# Side-chain replacements in a nanobody against a RES domain-containing protein

Target, a RES domain-containing protein from Sphingomonadales (possibly one domain of it): MDVWPDNWPIVRAFTAISTQWRTAPIGMGAYRYLGLDYTAAKAGLEMAGITVTAEQWKGVRVMERAATIELNGGEG

Starting nanobody: QVQLVESGGALVQPGGSLRLSCAASGFPIEYGIVRWYRQAPGKEREWVAGMILILDHTSYEDSVKGRFTISRDDARNTVYLQMNSLKPEDTAVYYCNVILLGSYWGQGTQVTVSS

Structure prediction before any mutation:
Amino acid sequence: MDVWPDNWPIVRAFTAISTQWRTAPIGMGAYRYLGLDYTAAKAGLEMAGITVTAEQWKGVRVMERAATIELNGGEG
Amino acid sequence: QVQLVESGGALVQPGGSLRLSCAASGFPIEYGIVRWYRQAPGKEREWVAGMILILDHTSYEDSVKGRFTISRDDARNTVYLQMNSLKPEDTAVYYCNVILLGSYWGQGTQVTVSS
């Protein structure tokens, strides 16, 4: 199985929408990342001409979960 | 065919420095989320540091902040962990984990900090 060419749309999609995070204040000027804003992400993908299948979108969500943990200060 | 290989572990004195490498093959690491873990004898594996490469975002466990730094060399498809001011409690096997479409682990590299 050729992993990289079939997975390029997943990487392109995540990269294109990785600026569109939902956040919530947690006090003292700090905030928590809640995940990607899917409405903004959908609009961003459409404007960039990027399409992904439902299966490829699962790969984007794997990256979203890992990135959210790191944005919230890691697992520590 | 995806592979991660850690290297750079050694025996060093307290206060010393080491640079660990996590070299990837079979995928471009620059699009991944890289995490460093460590496991000391008789303890559970613990998270140490992480990097979201496309965002150039780093995070560190409190006890290593200011001492450890993640860096990257995309041309070599490699991420590094620079460890300064090493203490005996940093003694562990260090593991690289990469999230890109799935989760991949290296075999680990032994760091020993001893007088």

The target site combines helical surfaces at Asn7 to Ser18 and Gly59 to Leu71 with Trp4, Trp21 and a glycine-rich tail carrying Glu75. Much of it is hydrophobic, with an acidic edge around Glu70 and the tail.

All structures and binding effects here are computed, and none is measured. Numbering is sequential along each chain, following no antibody scheme. Each step alters the running best nanobody and is compared with it.

## I52V+L55W

In CDR2, Ile52 rests against target Ala67, Glu70 and Leu71, while Leu55 grazes target Ser18 and Leu71. Might I52V+L55W bind more poorly?

Prediction: Yes, far more poorly. Trp55 hydrogen-bonds to target Ser18 and meets Trp21 and Leu71, but the shorter Val52 loses Leu71. Either that gap or the tryptophan's bulk could be responsible.

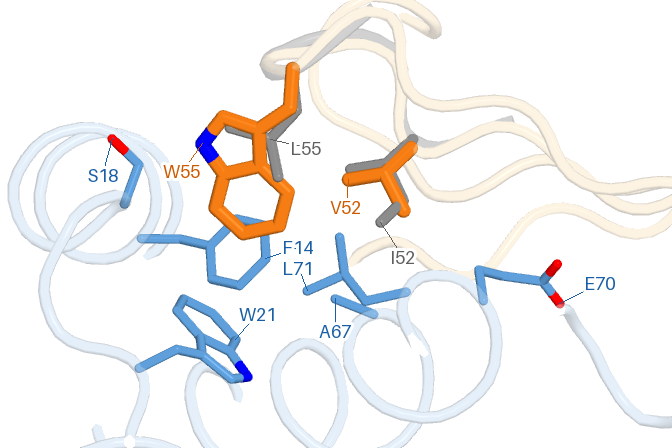
I52V+L55W near target Ser18, Trp21 and Leu71, with old side chains gray, new ones orange and target residues blue. These views use one predicted model apiece and draw its polar contacts as dashes; the discussion ignores those that don't recur across predictions.

## R35S

Arg35 in CDR1 lies against target Glu70 and forms a salt bridge with Glu75. Is binding with R35S tighter, looser or the same?

Prediction: Much looser. No reliable bound arrangement emerges, probably because serine has neither the reach nor the charge to pair with the acidic tail.

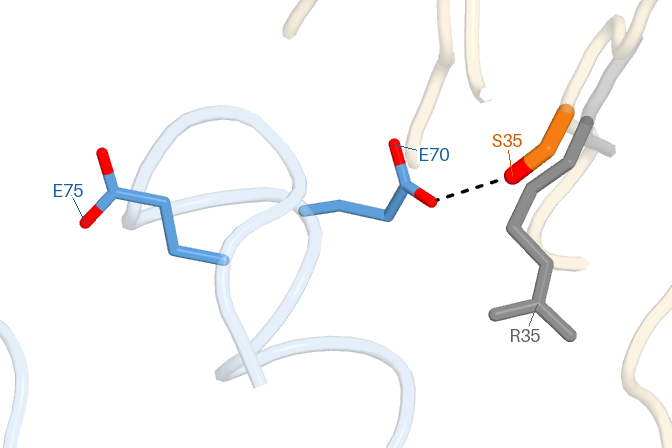
R35S beside target Glu70 and Glu75.

## P28K+R35Y

In CDR1, Pro28 contacts target Trp4, and Arg35 pairs with target Glu75. Would P28K+R35Y disrupt binding?

Prediction: Yes, severely. The nanobody cannot be placed with confidence. As with serine, losing the charge at 35 is a plausible cause, though Lys28 may contribute.

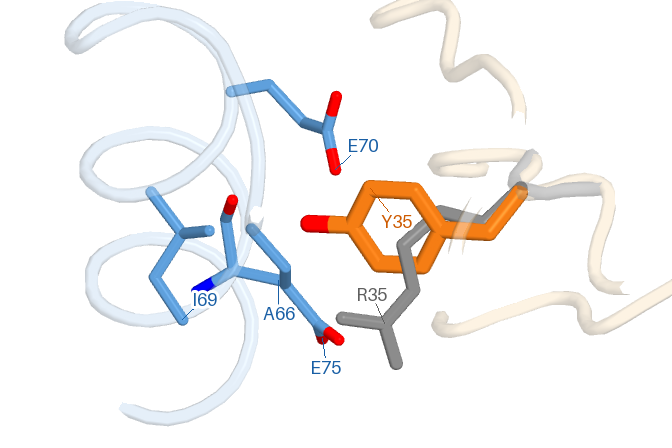
R35Y, laid onto the earlier design's pose, near target Glu70 and Glu75.

## G26K+G102R

Neither Gly26 in CDR1 nor Gly102 in CDR3 touches the target consistently. What, if anything, would G26K+G102R do to binding?

Prediction: Probably strengthen it, and both replacements are kept. Lys26 makes no lasting contact, and Arg102 only brushes target Val62, although later models pair it with target Asp2. Added positive charge may help, but neither replacement is tested alone.

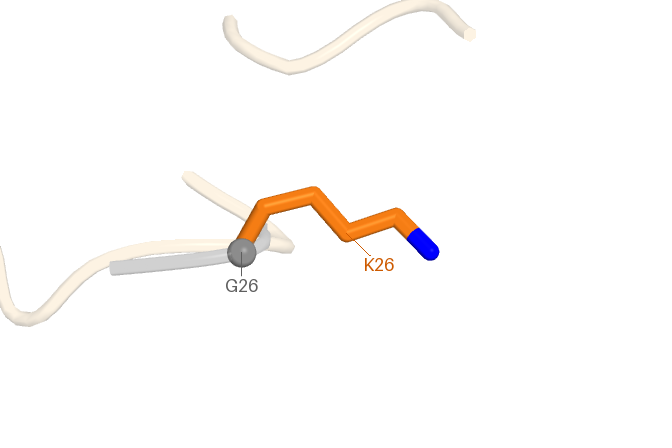
G26K, with no target residue close enough to draw.

## I52L

Ile52 in CDR2 sits against target Ala67, Glu70 and Leu71. Does I52L push affinity up or down?

Prediction: Up, so Leu52 joins the running best. It keeps the same partners, while binder His57 and Ser59 gain hydrogen bonds to target Glu70 and binder Ile54 leaves target Thr15. Moving the side chain's branch outward may let the loop settle better around Glu70.

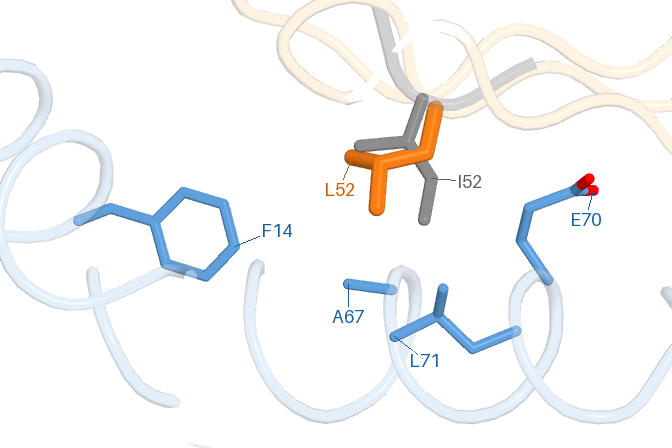
I52L among target Phe14, Ala67, Glu70 and Leu71.

## F27I+Y31I

In CDR1, Phe27 meets target Trp4, and Tyr31 meets target Trp8 and Val11. Should poorer binding be expected from F27I+Y31I?

Prediction: Yes, much poorer. Ile27 hardly reaches Trp4, and Ile31 keeps only Val11. The target's tryptophans seem to prefer broad aromatic rings to compact, branched side chains.

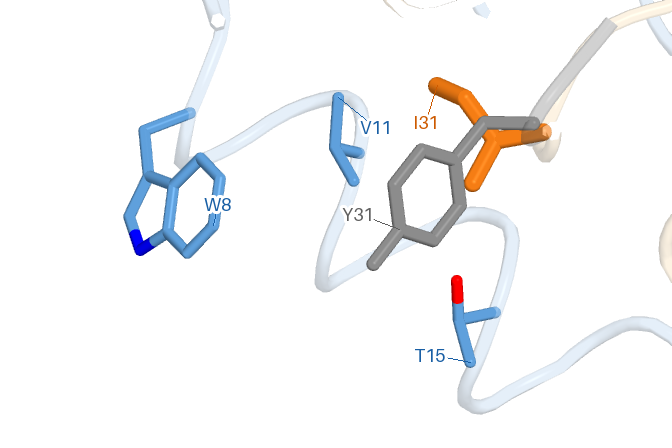
Y31I near target Trp8, Val11 and Thr15.

## S59I+R102S

Ser59 in CDR2 hydrogen-bonds to target Glu70 and touches Gly73, while binder Arg102 now forms a salt bridge with target Asp2. What is the verdict on S59I+R102S: tighter, looser or the same?

Prediction: Far looser. Ile59 contacts target Glu70, Gly73 and Gly74 without hydrogen bonds, binder His57 releases Glu70, and Ser102 has no steady partner. These losses apparently outweigh a new salt bridge from binder Arg35 to Glu70.

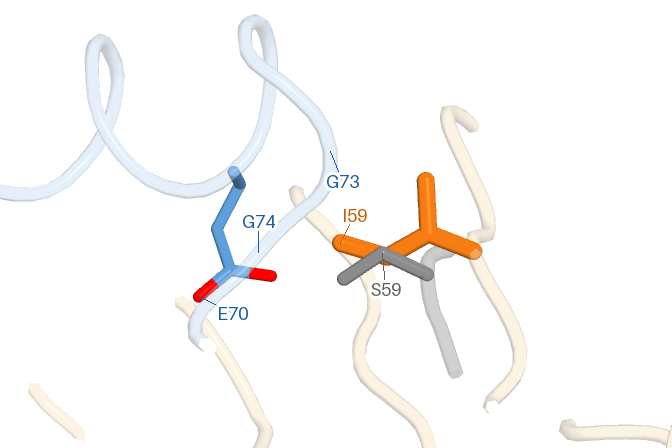
S59I beside target Glu70, Gly73 and Gly74.

## T58I

Thr58 in CDR2 only skims target Glu70. Would T58I disrupt binding?

Prediction: No, binding looks undisturbed, and the running best stands. Ile58 skims Glu70 just as lightly, suggesting that this side chain contributes little.

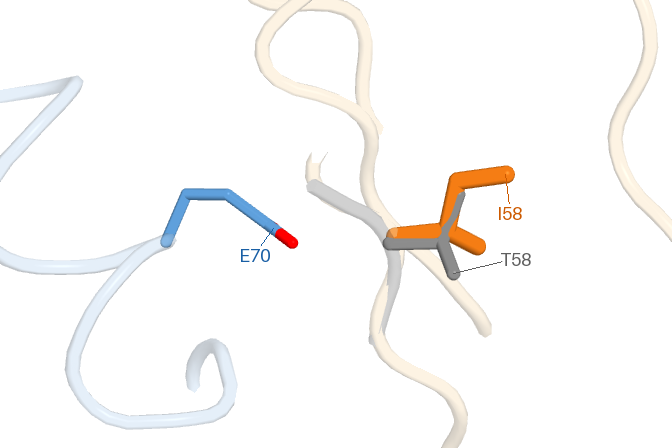
T58I near target Glu70.

## I99S+R102G

In CDR3, Ile99 leans on target Ala66, and Arg102 pairs with target Asp2. What would you expect I99S+R102G to do to binding?

Prediction: Probably weaken it. Ser99 scarcely reaches Ala66, the salt bridge disappears, and binder Ser59 loses its backbone hydrogen bond to target Glu70. Lost hydrophobic surface and lost charge may both matter.

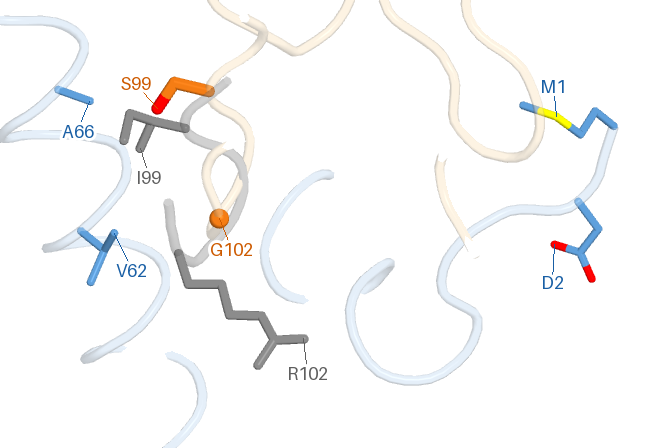
I99S+R102G with target Asp2, Val62 and Ala66.

## F27G+P28D

Phe27 and Pro28 in CDR1 both contact target Trp4, and the proline also meets target Trp8. Which way, if either, does F27G+P28D move affinity?

Prediction: Down. Those contacts become glancing, although CDR3 gains some packing. Glycine has no side chain and aspartate favors water, so the tryptophans are probably less well covered.

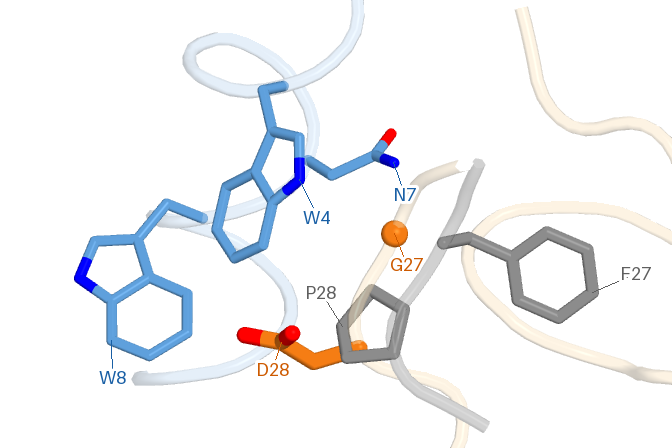
F27G+P28D near target Trp4, Asn7 and Trp8.

## I54T+T58N

In CDR2, Ile54 rests on target Phe14, and Thr58 grazes target Glu70. Might I54T+T58N bind less well?

Prediction: Yes, far less well. Thr54 leaves Phe14 and only brushes target Thr15, while Asn58 gains a backbone hydrogen bond to Glu70. The lost hydrophobic contact is the likelier cause, since position 58 tolerates isoleucine, but asparagine there is not tested alone.

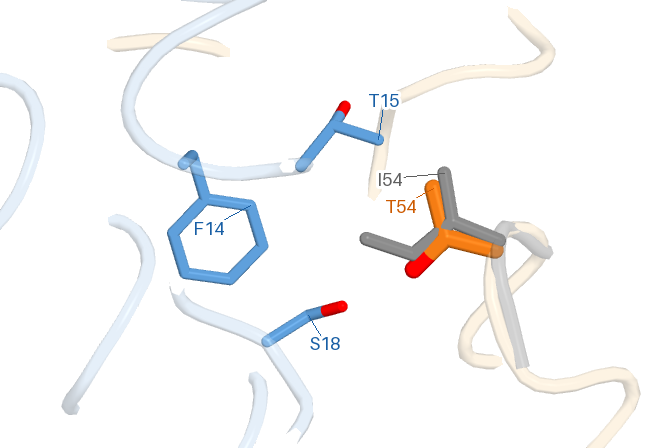
I54T beside target Phe14, Thr15 and Ser18.

## P28I+L52N

Pro28 in CDR1 meets target Trp4 and Trp8, and Leu52 in CDR2 meets target Ala67, Glu70 and Leu71. Is binding tighter, looser or unchanged with P28I+L52N?

Prediction: Much looser, with no dependable placement on the target. Polar asparagine probably suits the Ala67 and Leu71 patch badly, and removing proline may also loosen CDR1.

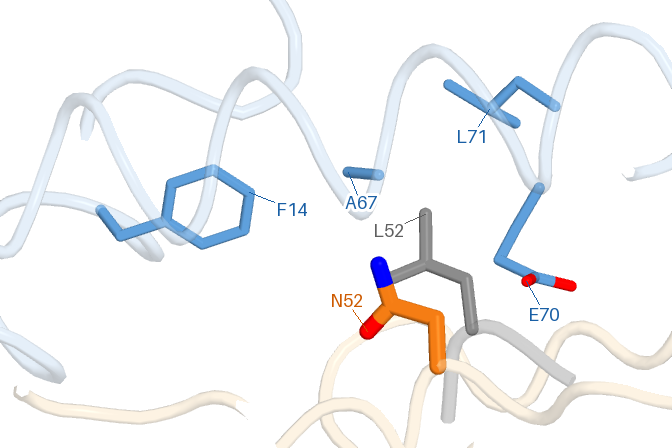
L52N with target Ala67, Glu70 and Leu71.

## L100M

Leu100 in CDR3 touches target Trp4 and Met63. Would L100M upset binding?

Prediction: No, binding looks similar, and leucine stays. Met100 keeps Trp4 but loses Met63. Binder Pro28 also leaves Trp4, while binder Ile54 gains target Ser18. A hydrophobic side chain of similar size seems sufficient.

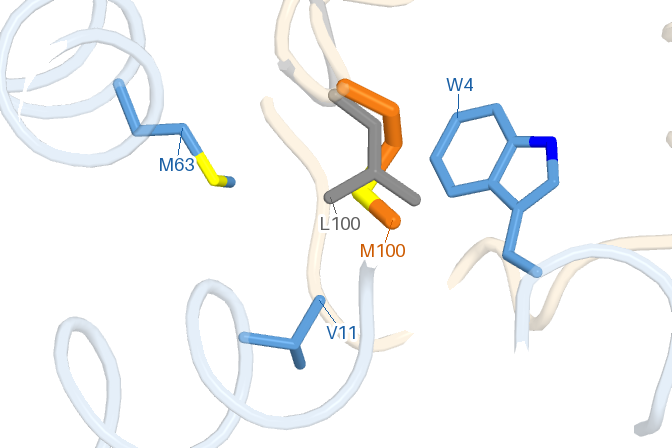
L100M among target Trp4, Val11 and Met63.

## I99F+S103N

In CDR3, Ile99 contacts target Ala66, while Ser103 has no consistent partner. What effect, if any, should I99F+S103N have on binding?

Prediction: It should strengthen it, and both replacements are carried forward. Phe99 spreads across target Val62, Met63 and Ala66, whereas Asn103 remains without a partner. The ring's wider hydrophobic coverage is a plausible explanation, though the gain belongs to the pair.

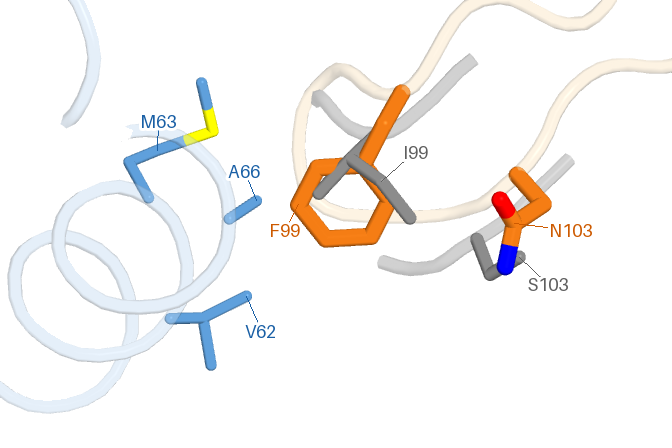
I99F+S103N with target Val62, Met63 and Ala66.

## S59E

Ser59 in CDR2 touches target Gly73 and hydrogen-bonds to target Glu70 through both side chain and backbone. Does S59E raise or lower affinity?

Prediction: It lowers it sharply. The bound arrangement becomes uncertain, probably because a longer, negative side chain crowds and repels Glu70.

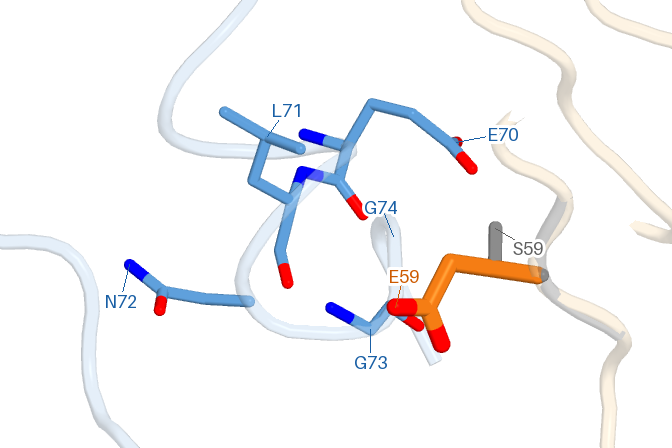
S59E, laid onto the earlier design's pose, near target Glu70 and Gly73.

## I33Y+F99V

Ile33 in CDR1 sits on target Ala66 and Ala67, and Phe99 in CDR3 covers target Val62, Met63 and Ala66. Might I33Y+F99V bind more poorly?

Prediction: Yes, poorer binding is expected. Val99 keeps only Ala66. Tyr33 trades Ala67 for target Ile69 and a hydrogen bond to Glu70, and binder Leu52 loses target Leu71. The new contacts apparently cannot repay the lost packing.

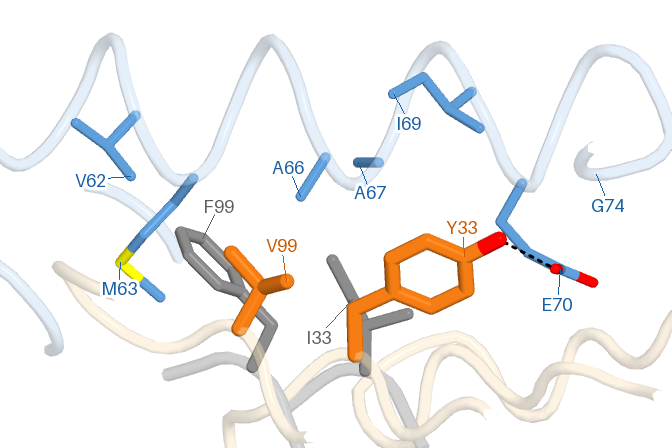
I33Y+F99V along target Val62, Met63, Ala66, Ile69 and Glu70.

## P28M+G50N

Pro28 in CDR1 lies against target Trp4 and Trp8, while Gly50 in CDR2 just reaches target Glu70. Is the verdict on P28M+G50N tighter, looser or the same?

Prediction: Far looser. Met28 keeps only Trp4. Asn50 hydrogen-bonds to target Glu70 and the Gly74 backbone, but binder Arg35 and Tyr37 lose their bonds to target Glu75. A side chain at 50 may displace the tail.

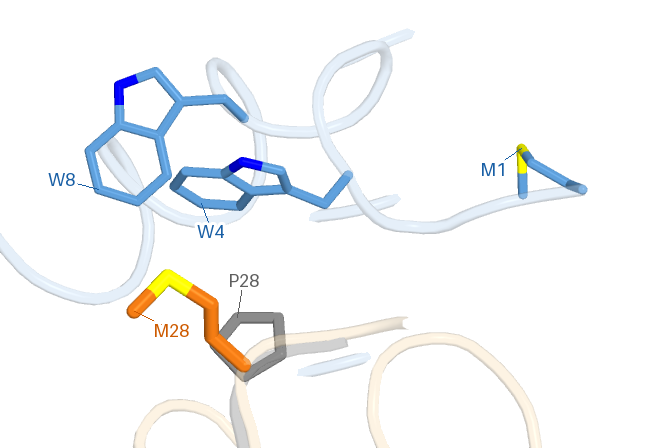
P28M near target Met1, Trp4 and Trp8.

## I33L+G50L

Binder Ile33 covers target Ala66 and Ala67, and binder Gly50 lightly touches target Glu70. Would I33L+G50L disrupt binding?

Prediction: Yes, severely. Both leucines contact Glu70, and position 33 leaves the alanines. Binder Arg35 switches from target Glu75 to Glu70, and binder Tyr37 also loses Glu75. This again suggests crowding at 50, though neither step isolates it.

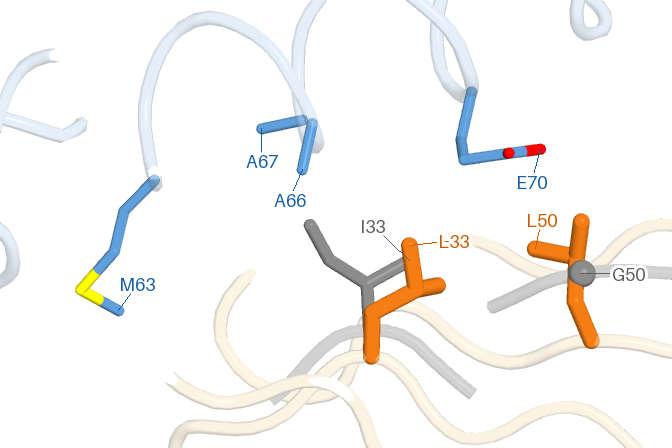
I33L+G50L beside target Ala66, Ala67 and Glu70.

## The resulting design

The overall best carries G26K+I52L+I99F+G102R+S103N. It is predicted to bind far better than the starting nanobody, with a confidently modelled interface.

Final sequence: QVQLVESGGALVQPGGSLRLSCAASKFPIEYGIVRWYRQAPGKEREWVAGMLLILDHTSYEDSVKGRFTISRDDARNTVYLQMNSLKPEDTAVYYCNVFLLRNYWGQGTQVTVSS

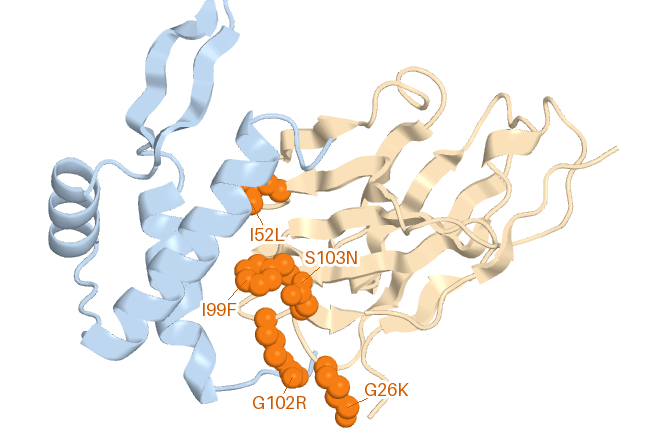
The final complex, with the target pale blue, the binder pale orange and the changed side chains as orange spheres.

## What does this target want from a binder?

The predictions favor well-fitted hydrophobic side chains over the helices: leucine at 52 against target Ala67 and Leu71, isoleucine at 33 on target Ala66 and Ala67, isoleucine at 54 on target Phe14, and phenylalanine at 99 across target Val62, Met63 and Ala66. They also favor the rings of binder Phe27, Pro28 and Tyr31 around target Trp4 and Trp8.

At the acidic edge, they favor binder Arg35 and Tyr37 holding target Glu75, and binder His57 and Ser59 hydrogen-bonding to target Glu70. Positive charge at binder position 102 may help, while 58 and 100 allow some latitude.

They disfavor removing the charge at 35 or placing an acid at 59. Paired replacements also argue, less directly, against small or polar side chains at the hydrophobic positions and against filling the space at binder Gly50.